How can an antibody cover a surface where greasy side chains lie among charged groups and backbone atoms that need hydrogen-bond partners? That is the problem posed by this site on hemerythrin from Ferrovibrio sp. Nothing here is measured: all structures and effects on binding come from computer prediction.

The target sequence is: MNSMTMCRCATLETIDVRFLAQGIRNALILGNTVRLMPGQAFLFVSDRDPKPFFYQLKNGFPGIFRWDYLGQGPDIWQICITRIAT

The starting antibody Fv is: VH: EVQLVESGGDLVKPGGSLKLSCAASGFTFRYYAMSWVRQTPDKRLEWVATINPAGDTTYYPDTVKGRFTISRDNAKNTLYLQMSSLKSEDTAMYYCTRVYYLTKYTGPLMTYWGQGTSVTVSS VL: NIMMTQSPSSLAVSAGEKVTMNCKSSQSLLYSKYNINLLAWYQQKPGQSPKLLIYWASNRYSGVPDRFTGSGSGTDFTLTISSVQTEDLAVYYCHQSSSSPPYTFGGGTKLEIK

This is the structural model for those sequences.
Amino acid sequence: MNSMTMCRCATLETIDVRFLAQGIRNALILGNTVRLMPGQAFLFVSDRDPKPFFYQLKNGFPGIFRWDYLGQGPDIWQICITRIAT
Amino acid sequence: EVQLVESGGDLVKPGGSLKLSCAASGFTFRYYAMSWVRQTPDKRLEWVATINPAGDTTYYPDTVKGRFTISRDNAKNTLYLQMSSLKSEDTAMYYCTRVYYLTKYTGPLMTYWGQGTSVTVSS
Amino acid sequence: NIMMTQSPSSLAVSAGEKVTMNCKSSQSLLYSKYNINLLAWYQQKPGQSPKLLIYWASNRYSGVPDRFTGSGSGTDFTLTISSVQTEDLAVYYCHQSSSSPPYTFGGGTKLEIK
Repeated sequence: MNSMTMCRCATLETIDVRFLAQGIRNALILGNTVRLMPGQAFLFVSDRDPKPFFYQLKNGFPGIFRWDYLGQGPDIWQICITRIAT
Repeated sequence: EVQLVESGGDLVKPGGSLKLSCAASGFTFRYYAMSWVRQTPDKRLEWVATINPAGDTTYYPDTVKGRFTISRDNAKNTLYLQMSSLKSEDTAMYYCTRVYYLTKYTGPLMTYWGQGTSVTVSS
Repeated sequence: NIMMTQSPSSLAVSAGEKVTMNCKSSQSLLYSKYNINLLAWYQQKPGQSPKLLIYWASNRYSGVPDRFTGSGSGTDFTLTISSVQTEDLAVYYCHQSSSSPPYTFGGGTKLEIK
């Protein structure tokens, strides 16, 4: 049983940001997002809806990343970010 | 409020077995990794075991590997430590801890600790 | 295995004094991908369980007073209490949680208040 794969493509890393202050969690999530190669994904775990970050990606990198909610609260939000394969 | 309450500590003879329990409340247990940490009579702390939220991945130091089994029942919000082939060196206060780690490569931070349960291994 | 060495093993000071205690690891604790040192400090007051005090070498855990400062990098780390209070009587432990087990504690520094 592969407990690491929640997305369509191989997941490089699962990152739990629930402990972290917002600035630190945004930096870590953005850093992992921009390091993705086409077809790669990572999962992050948050204690709140990271909707502002979704809009940051949509506006700053239109058409490059796919955002999937795999858990939608109320306590645990799980999001898979995938770099779209060309 | 996060609460962790250990039980099952006892006096046992060398070679014996014991199962510790930890009742968790005040948080959604299935979303958090958990660890056992022990404190020996000389006050040294030793990490004993870690289990992931799903309960399917466990880690141990060589000092207890093969003798101790960490497990969890997410339906009952309970963490366990099954100890066997006990030695005098296993005499300690055993703490249940809730764990945070950033990724699987950053190891555990013990963010909440229970009160402990005392295990004495003596002939 | 990563060895963690704390010094001094104990010290006694008067309230209001500054205290510095040290922790040294046998290998670097720097996780370079995120530029964090995987070093934590725990405080254990008499008759109590340990409590997380400092994580990633220098970040105060929620509710920890400003007088506690963690510093250092790589293999050499320091916990400083700028003006010791009577409630700071405790044993302080450093702990490393690098990429592979075992995750090891230092032997502790016992702080006593005169």

Antibody residues are marked HC (heavy chain) or LC (light chain) and numbered sequentially along each chain; unmarked residues belong to the target. Each step alters the working design, the best so far, and is compared with it.

How does HC Y101W compare with the starting design in predicted affinity? It falls far short. HC Tyr101, in CDR-H3, only grazes Asp16, and with tryptophan no reliable complex emerges. The larger ring may not fit this loop, though so faint a contact explains little.

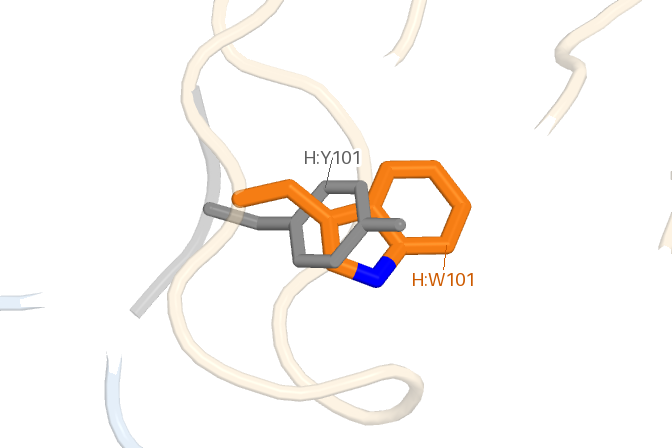
HC Y101W is overlaid on the earlier pose, with the old side chain gray, the new one orange and no target residue (blue in the close-ups) near enough to draw. Each close-up shows one of several predicted models, with close polar atoms joined by dashes; some don't hold up in repeat predictions, and the text doesn't count them.

How is predicted binding affected by LC Y61K? Positively, and the variant becomes the working design. In CDR-L2, lysine lies against Phe19 as tyrosine does, presumably using its hydrocarbon stem. HC Leu102 loses touch with Ile15, and the contacts do not account for the gain.

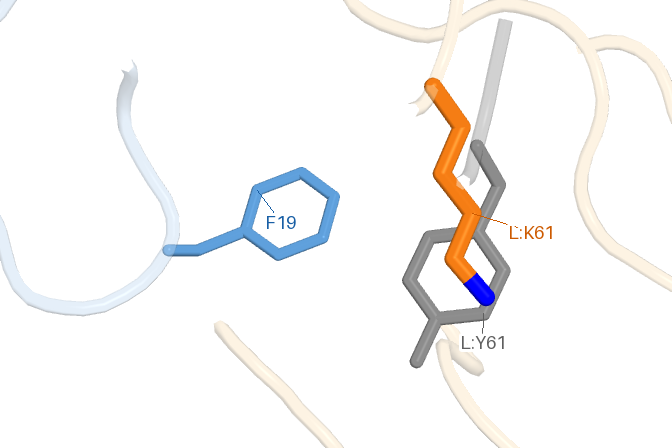
LC Y61K is shown with target Phe19.

Is HC Y31F with HC T111D deleterious to predicted binding? Yes. In CDR-H1, phenylalanine keeps the backbone hydrogen bond to Arg18 and the contact with Ile76 but loses Asp75. In CDR-H3, aspartate replaces threonine against Phe19, while HC Leu102 regains Ile15. Either the missing hydroxyl or a negative charge beside an aromatic ring could be responsible.

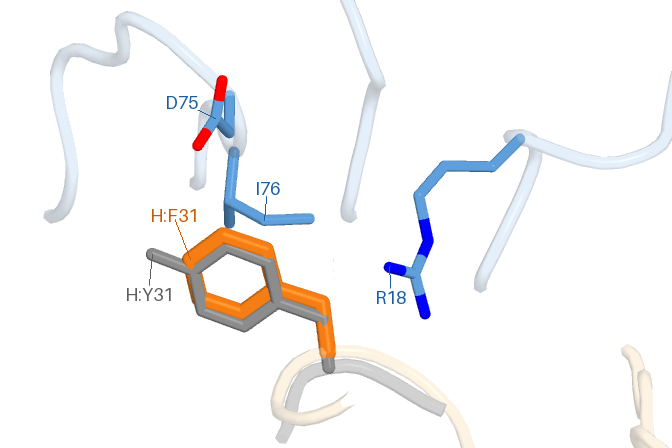
HC Y31F is shown with target Arg18, Asp75 and Ile76.

Is LC Y34N with LC N59E favourable for predicted binding? No, it is strongly unfavourable, leaving no dependable pose. LC Tyr34, in CDR-L1, hydrogen-bonds to Glu13 and Asn32 and rests on Leu28, a span asparagine is probably too short to cover. LC Asn59, in CDR-L2, only brushes Ile24, but its substitution may contribute too.

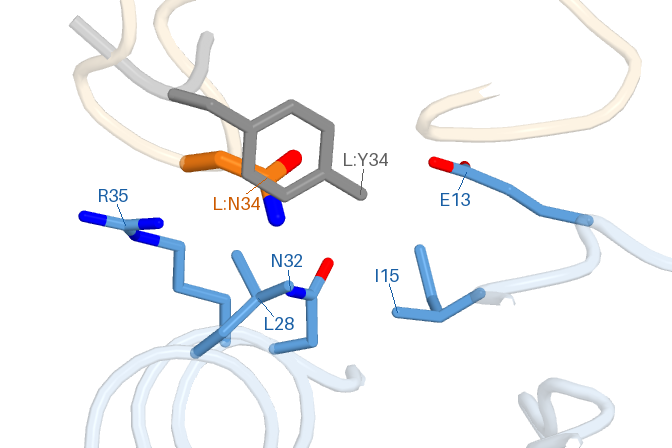
LC Y34N is shown with target Glu13, Ile15, Leu28, Asn32 and Arg35.

How does HC Y32F with LC Y55N compare with the working design? Its predicted affinity is far lower, and its placement is uncertain. HC Tyr32, in CDR-H1, leans on Arg18, while framework residue LC Tyr55 covers Phe19 and Leu20. Small, polar asparagine seems a poor cover for these hydrophobic residues, although the substitutions cannot be separated.

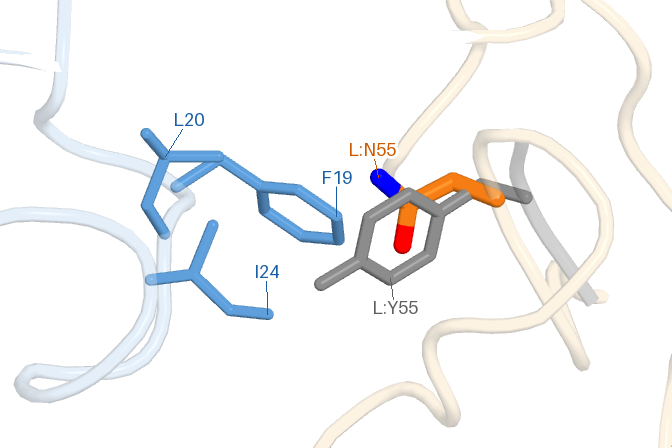
LC Y55N is shown with target Phe19, Leu20 and Ile24.

What does HC Y32L alone do to predicted binding? It harms it greatly, and the model finds no convincing complex. Leucine may fit poorly where the flat tyrosine ring meets Arg18, but that does not establish a need for a ring.

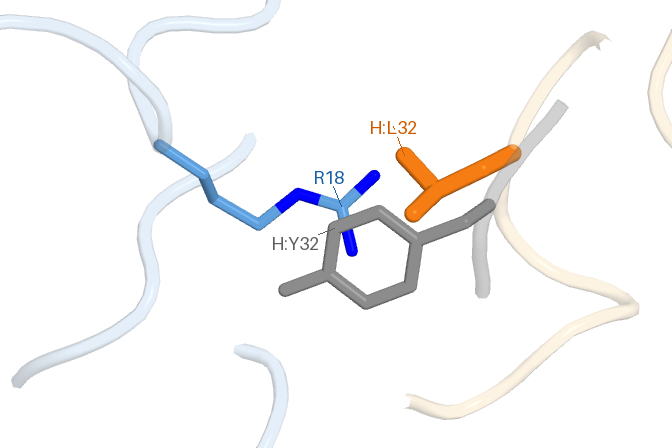
HC Y32L is shown with target Arg18.

Is HC Y100V with LC Y34N deleterious to predicted binding? Yes, severely, with no trustworthy pose. HC Tyr100, in CDR-H3, hydrogen-bonds to the Asp16 backbone and nestles against Asp16, Phe19 and Leu20; valine has neither its reach nor a polar tip. LC Y34N again removes the ring that spans Glu13, Leu28 and Asn32, so either loss might suffice.

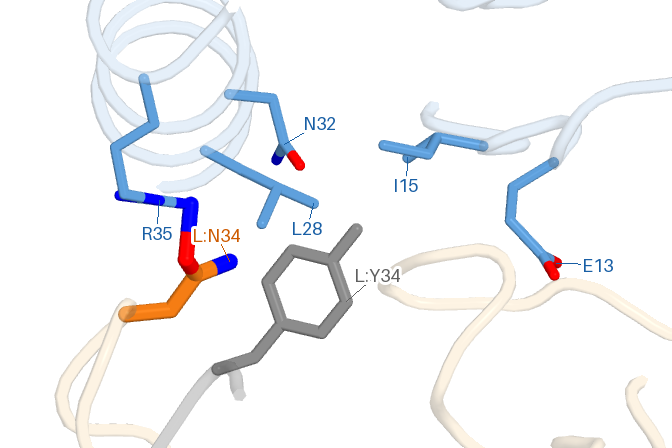
LC Y34N is shown with target Glu13, Ile15, Leu28, Asn32 and Arg35.

Does the prediction favour HC L102I? No, it is unfavourable. Isoleucine keeps this CDR-H3 residue's backbone bond with Asp16 and adds contact with Leu20 and Leu28. However, LC Lys33 trades its salt bridge with Glu13 for a hydrogen bond to Asn32, HC Tyr31 leaves Asp75, and HC Tyr100 leaves Leu20. Branching next to the backbone may shift the whole fit.

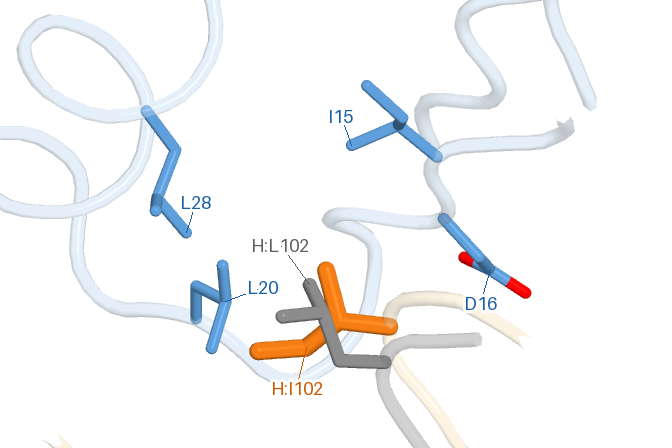
HC L102I is shown with target Ile15, Asp16, Leu20 and Leu28.

Where does HC T103I with LC Y55A stand in predicted affinity? Far below the working design. In CDR-H3, isoleucine keeps threonine's contact with Glu13 but loses Ile15, while LC Ala55 gives up Phe19 and Leu20. CDR-H3 finds new bonds to the Thr14 and Phe19 backbones, but HC Tyr31 loses its bond to Arg18. Uncovering the hydrophobic patch is a plausible, unisolated cause.

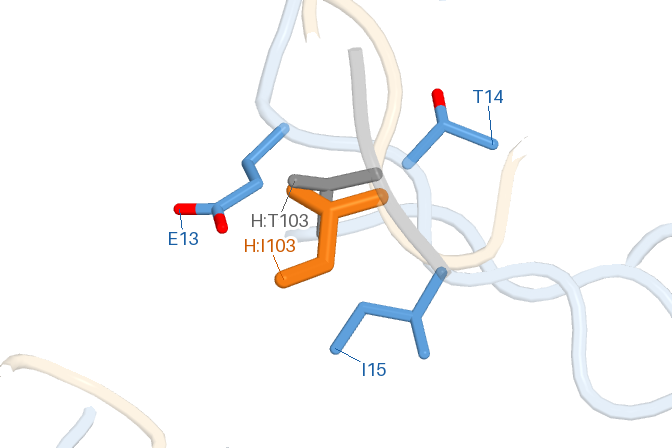
HC T103I is shown with target Glu13, Thr14 and Ile15.

How does predicted binding respond to HC T28S with HC V99A? Positively, and both are carried forward. In CDR-H1, serine preserves threonine's hydrogen bond to Asp75 and also settles against that residue, perhaps because the methyl group is gone. HC position 99, in CDR-H3, has no lasting target contact either way, and HC Tyr100 loses Leu20. Neither substitution can be credited alone.

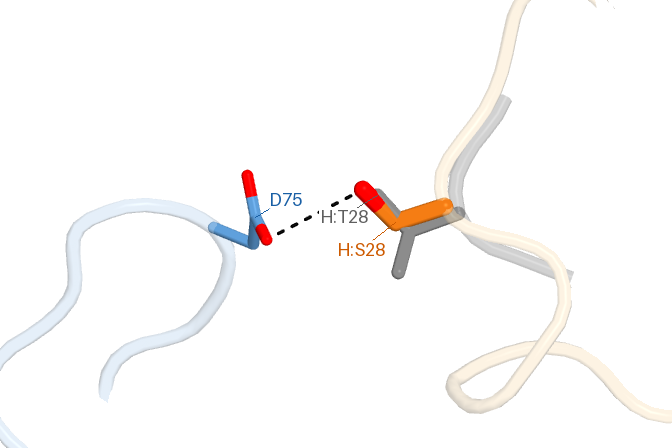
HC T28S is shown with target Asp75.

Is HC Y100H with HC L109T deleterious to predicted binding? No, it is advantageous, and both join the working design. Histidine, compact and bearing polar ring nitrogens, bonds to the backbone of Arg18 as well as Asp16 and touches Phe19 and Leu20. Threonine gives up the contact that HC Leu109, in CDR-H3, makes with Phe19. Meanwhile LC Tyr55 bonds to the Ala21 backbone and, with LC Trp56, reaches Ile24, suggesting a closer seating of the light chain.

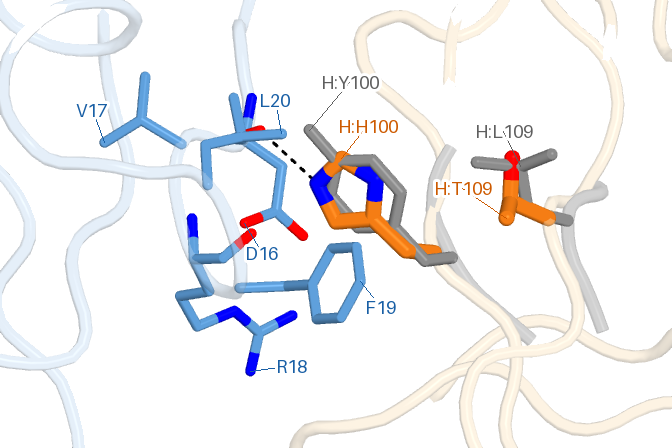
HC Y100H and HC L109T are shown with target Asp16, Val17, Arg18, Phe19 and Leu20.

Is HC T106I a favourable substitution for predicted binding? Yes, and it is kept. Neither side chain at this CDR-H3 position steadily touches the target, but HC Leu102 regains Ile15. An indirect effect on loop shape is possible, though the contacts leave the cause open.

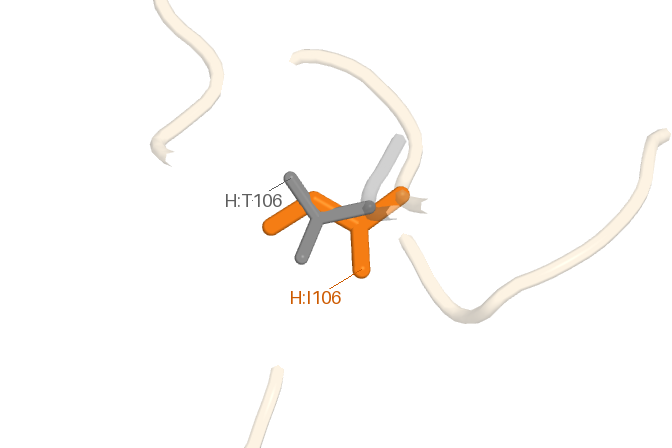
HC T106I is shown with no target residue near enough to draw.

How does HC Y32V compare with the working design in predicted affinity? It matches closely, so tyrosine stays. Valine scarcely reaches Arg18, implying that the ring's contact is dispensable here. The earlier failure of leucine may reflect its shape or the different design around it.

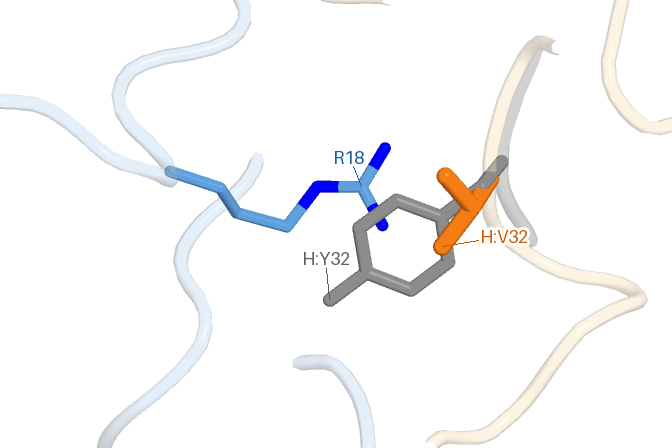
HC Y32V is shown with target Arg18.

How is predicted binding affected by HC L102H with LC Y55H? Very negatively, with no credible pose remaining. HC Leu102 sits against Ile15 and Leu28, while LC Tyr55 covers Phe19, Leu20 and Ile24 and bonds to the Ala21 backbone. Histidine is probably too polar for one or both of these hydrophobic settings.

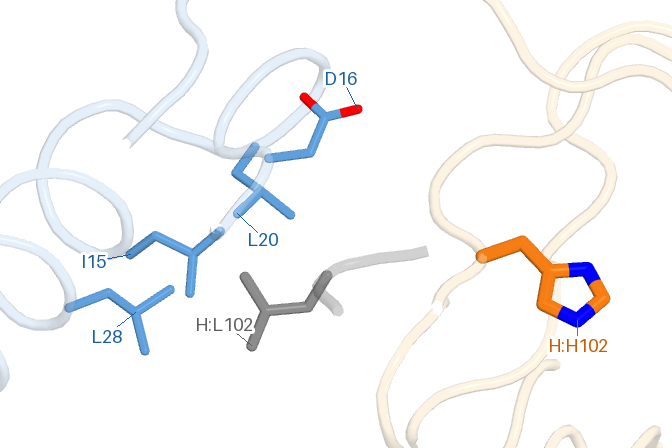
HC L102H is overlaid on the earlier pose with target Ile15, Asp16, Leu20 and Leu28.

Is the reversal HC H100Y deleterious to predicted binding? Yes, so histidine stays. Tyrosine retains the Asp16 bond and the packing but loses the bond to Arg18. LC Tyr55 also loses Ala21, and both it and LC Trp56 leave Ile24. This step isolates histidine's benefit, perhaps because its smaller ring lets the light chain approach.

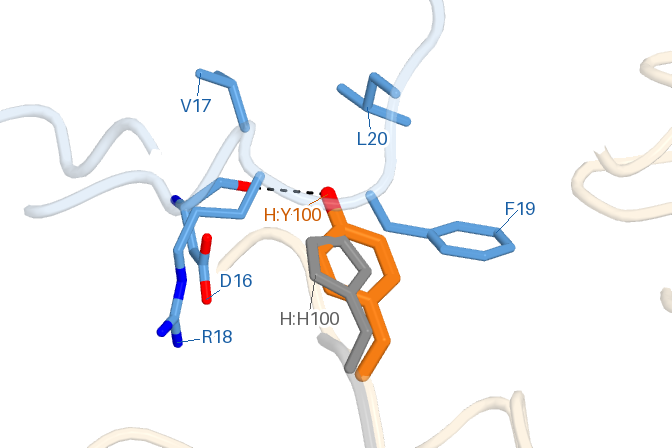
HC H100Y is shown with target Asp16, Val17, Arg18, Phe19 and Leu20.

Is HC L102I with LC Y55F favourable for predicted binding? No, it is strongly unfavourable. Isoleucine still meets Ile15 and Leu28 but loses the backbone bond with Asp16. Phenylalanine still covers Phe19 and Leu20 but, lacking a hydroxyl, makes no bond to Ala21, and it also loses Ile24. Hydrophobic contact alone seems insufficient, though each substitution's share is unknown.

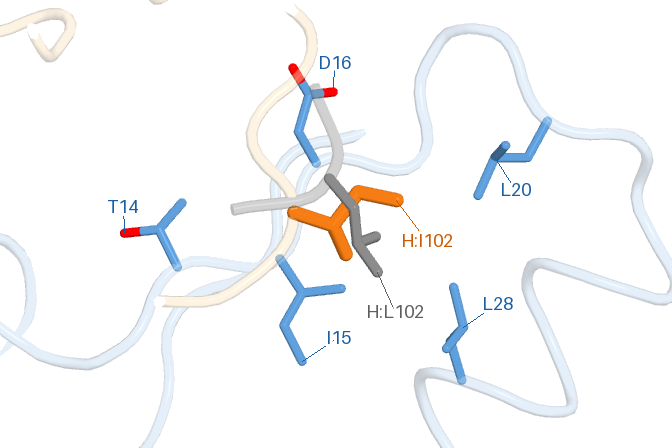
HC L102I is shown with target Thr14, Ile15, Asp16, Leu20 and Leu28.

The best design carries HC T28S, V99A, Y100H, T106I and L109T with LC Y61K. It has a confidently modelled interface and is predicted to bind far better than the start.

Its sequence is: VH: EVQLVESGGDLVKPGGSLKLSCAASGFSFRYYAMSWVRQTPDKRLEWVATINPAGDTTYYPDTVKGRFTISRDNAKNTLYLQMSSLKSEDTAMYYCTRAHYLTKYIGPTMTYWGQGTSVTVSS VL: NIMMTQSPSSLAVSAGEKVTMNCKSSQSLLYSKYNINLLAWYQQKPGQSPKLLIYWASNRKSGVPDRFTGSGSGTDFTLTISSVQTEDLAVYYCHQSSSSPPYTFGGGTKLEIK

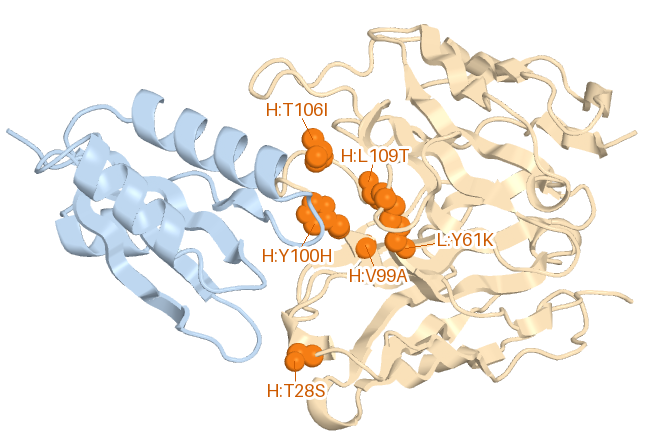
The final complex shows the target in pale blue, the antibody in pale orange and the substituted side chains as orange spheres.

What, then, does this target want? The predictions favour hydrophobic cover combined with hydrogen bonds to its backbone. At the centre, that means histidine at HC 100 for Asp16 and Arg18, and leucine at HC 102, pairing with the Asp16 backbone while touching Ile15 and Leu28. LC Tyr55 and LC Trp56 cover the patch formed by Phe19, Leu20 and Ile24, with the tyrosine also bonding to Ala21 and LC Lys61 flanking Phe19. The edges take polar partners: LC Lys33 and LC Tyr34 at Glu13, and HC Ser28 and HC Tyr31 at Asp75.

The predictions argue against tryptophan at HC 101, leucine at HC 32 and isoleucine at HC 102. Every variant replacing LC Tyr34 or LC Tyr55 also fares much worse, although always alongside another substitution, so both tyrosines are best retained.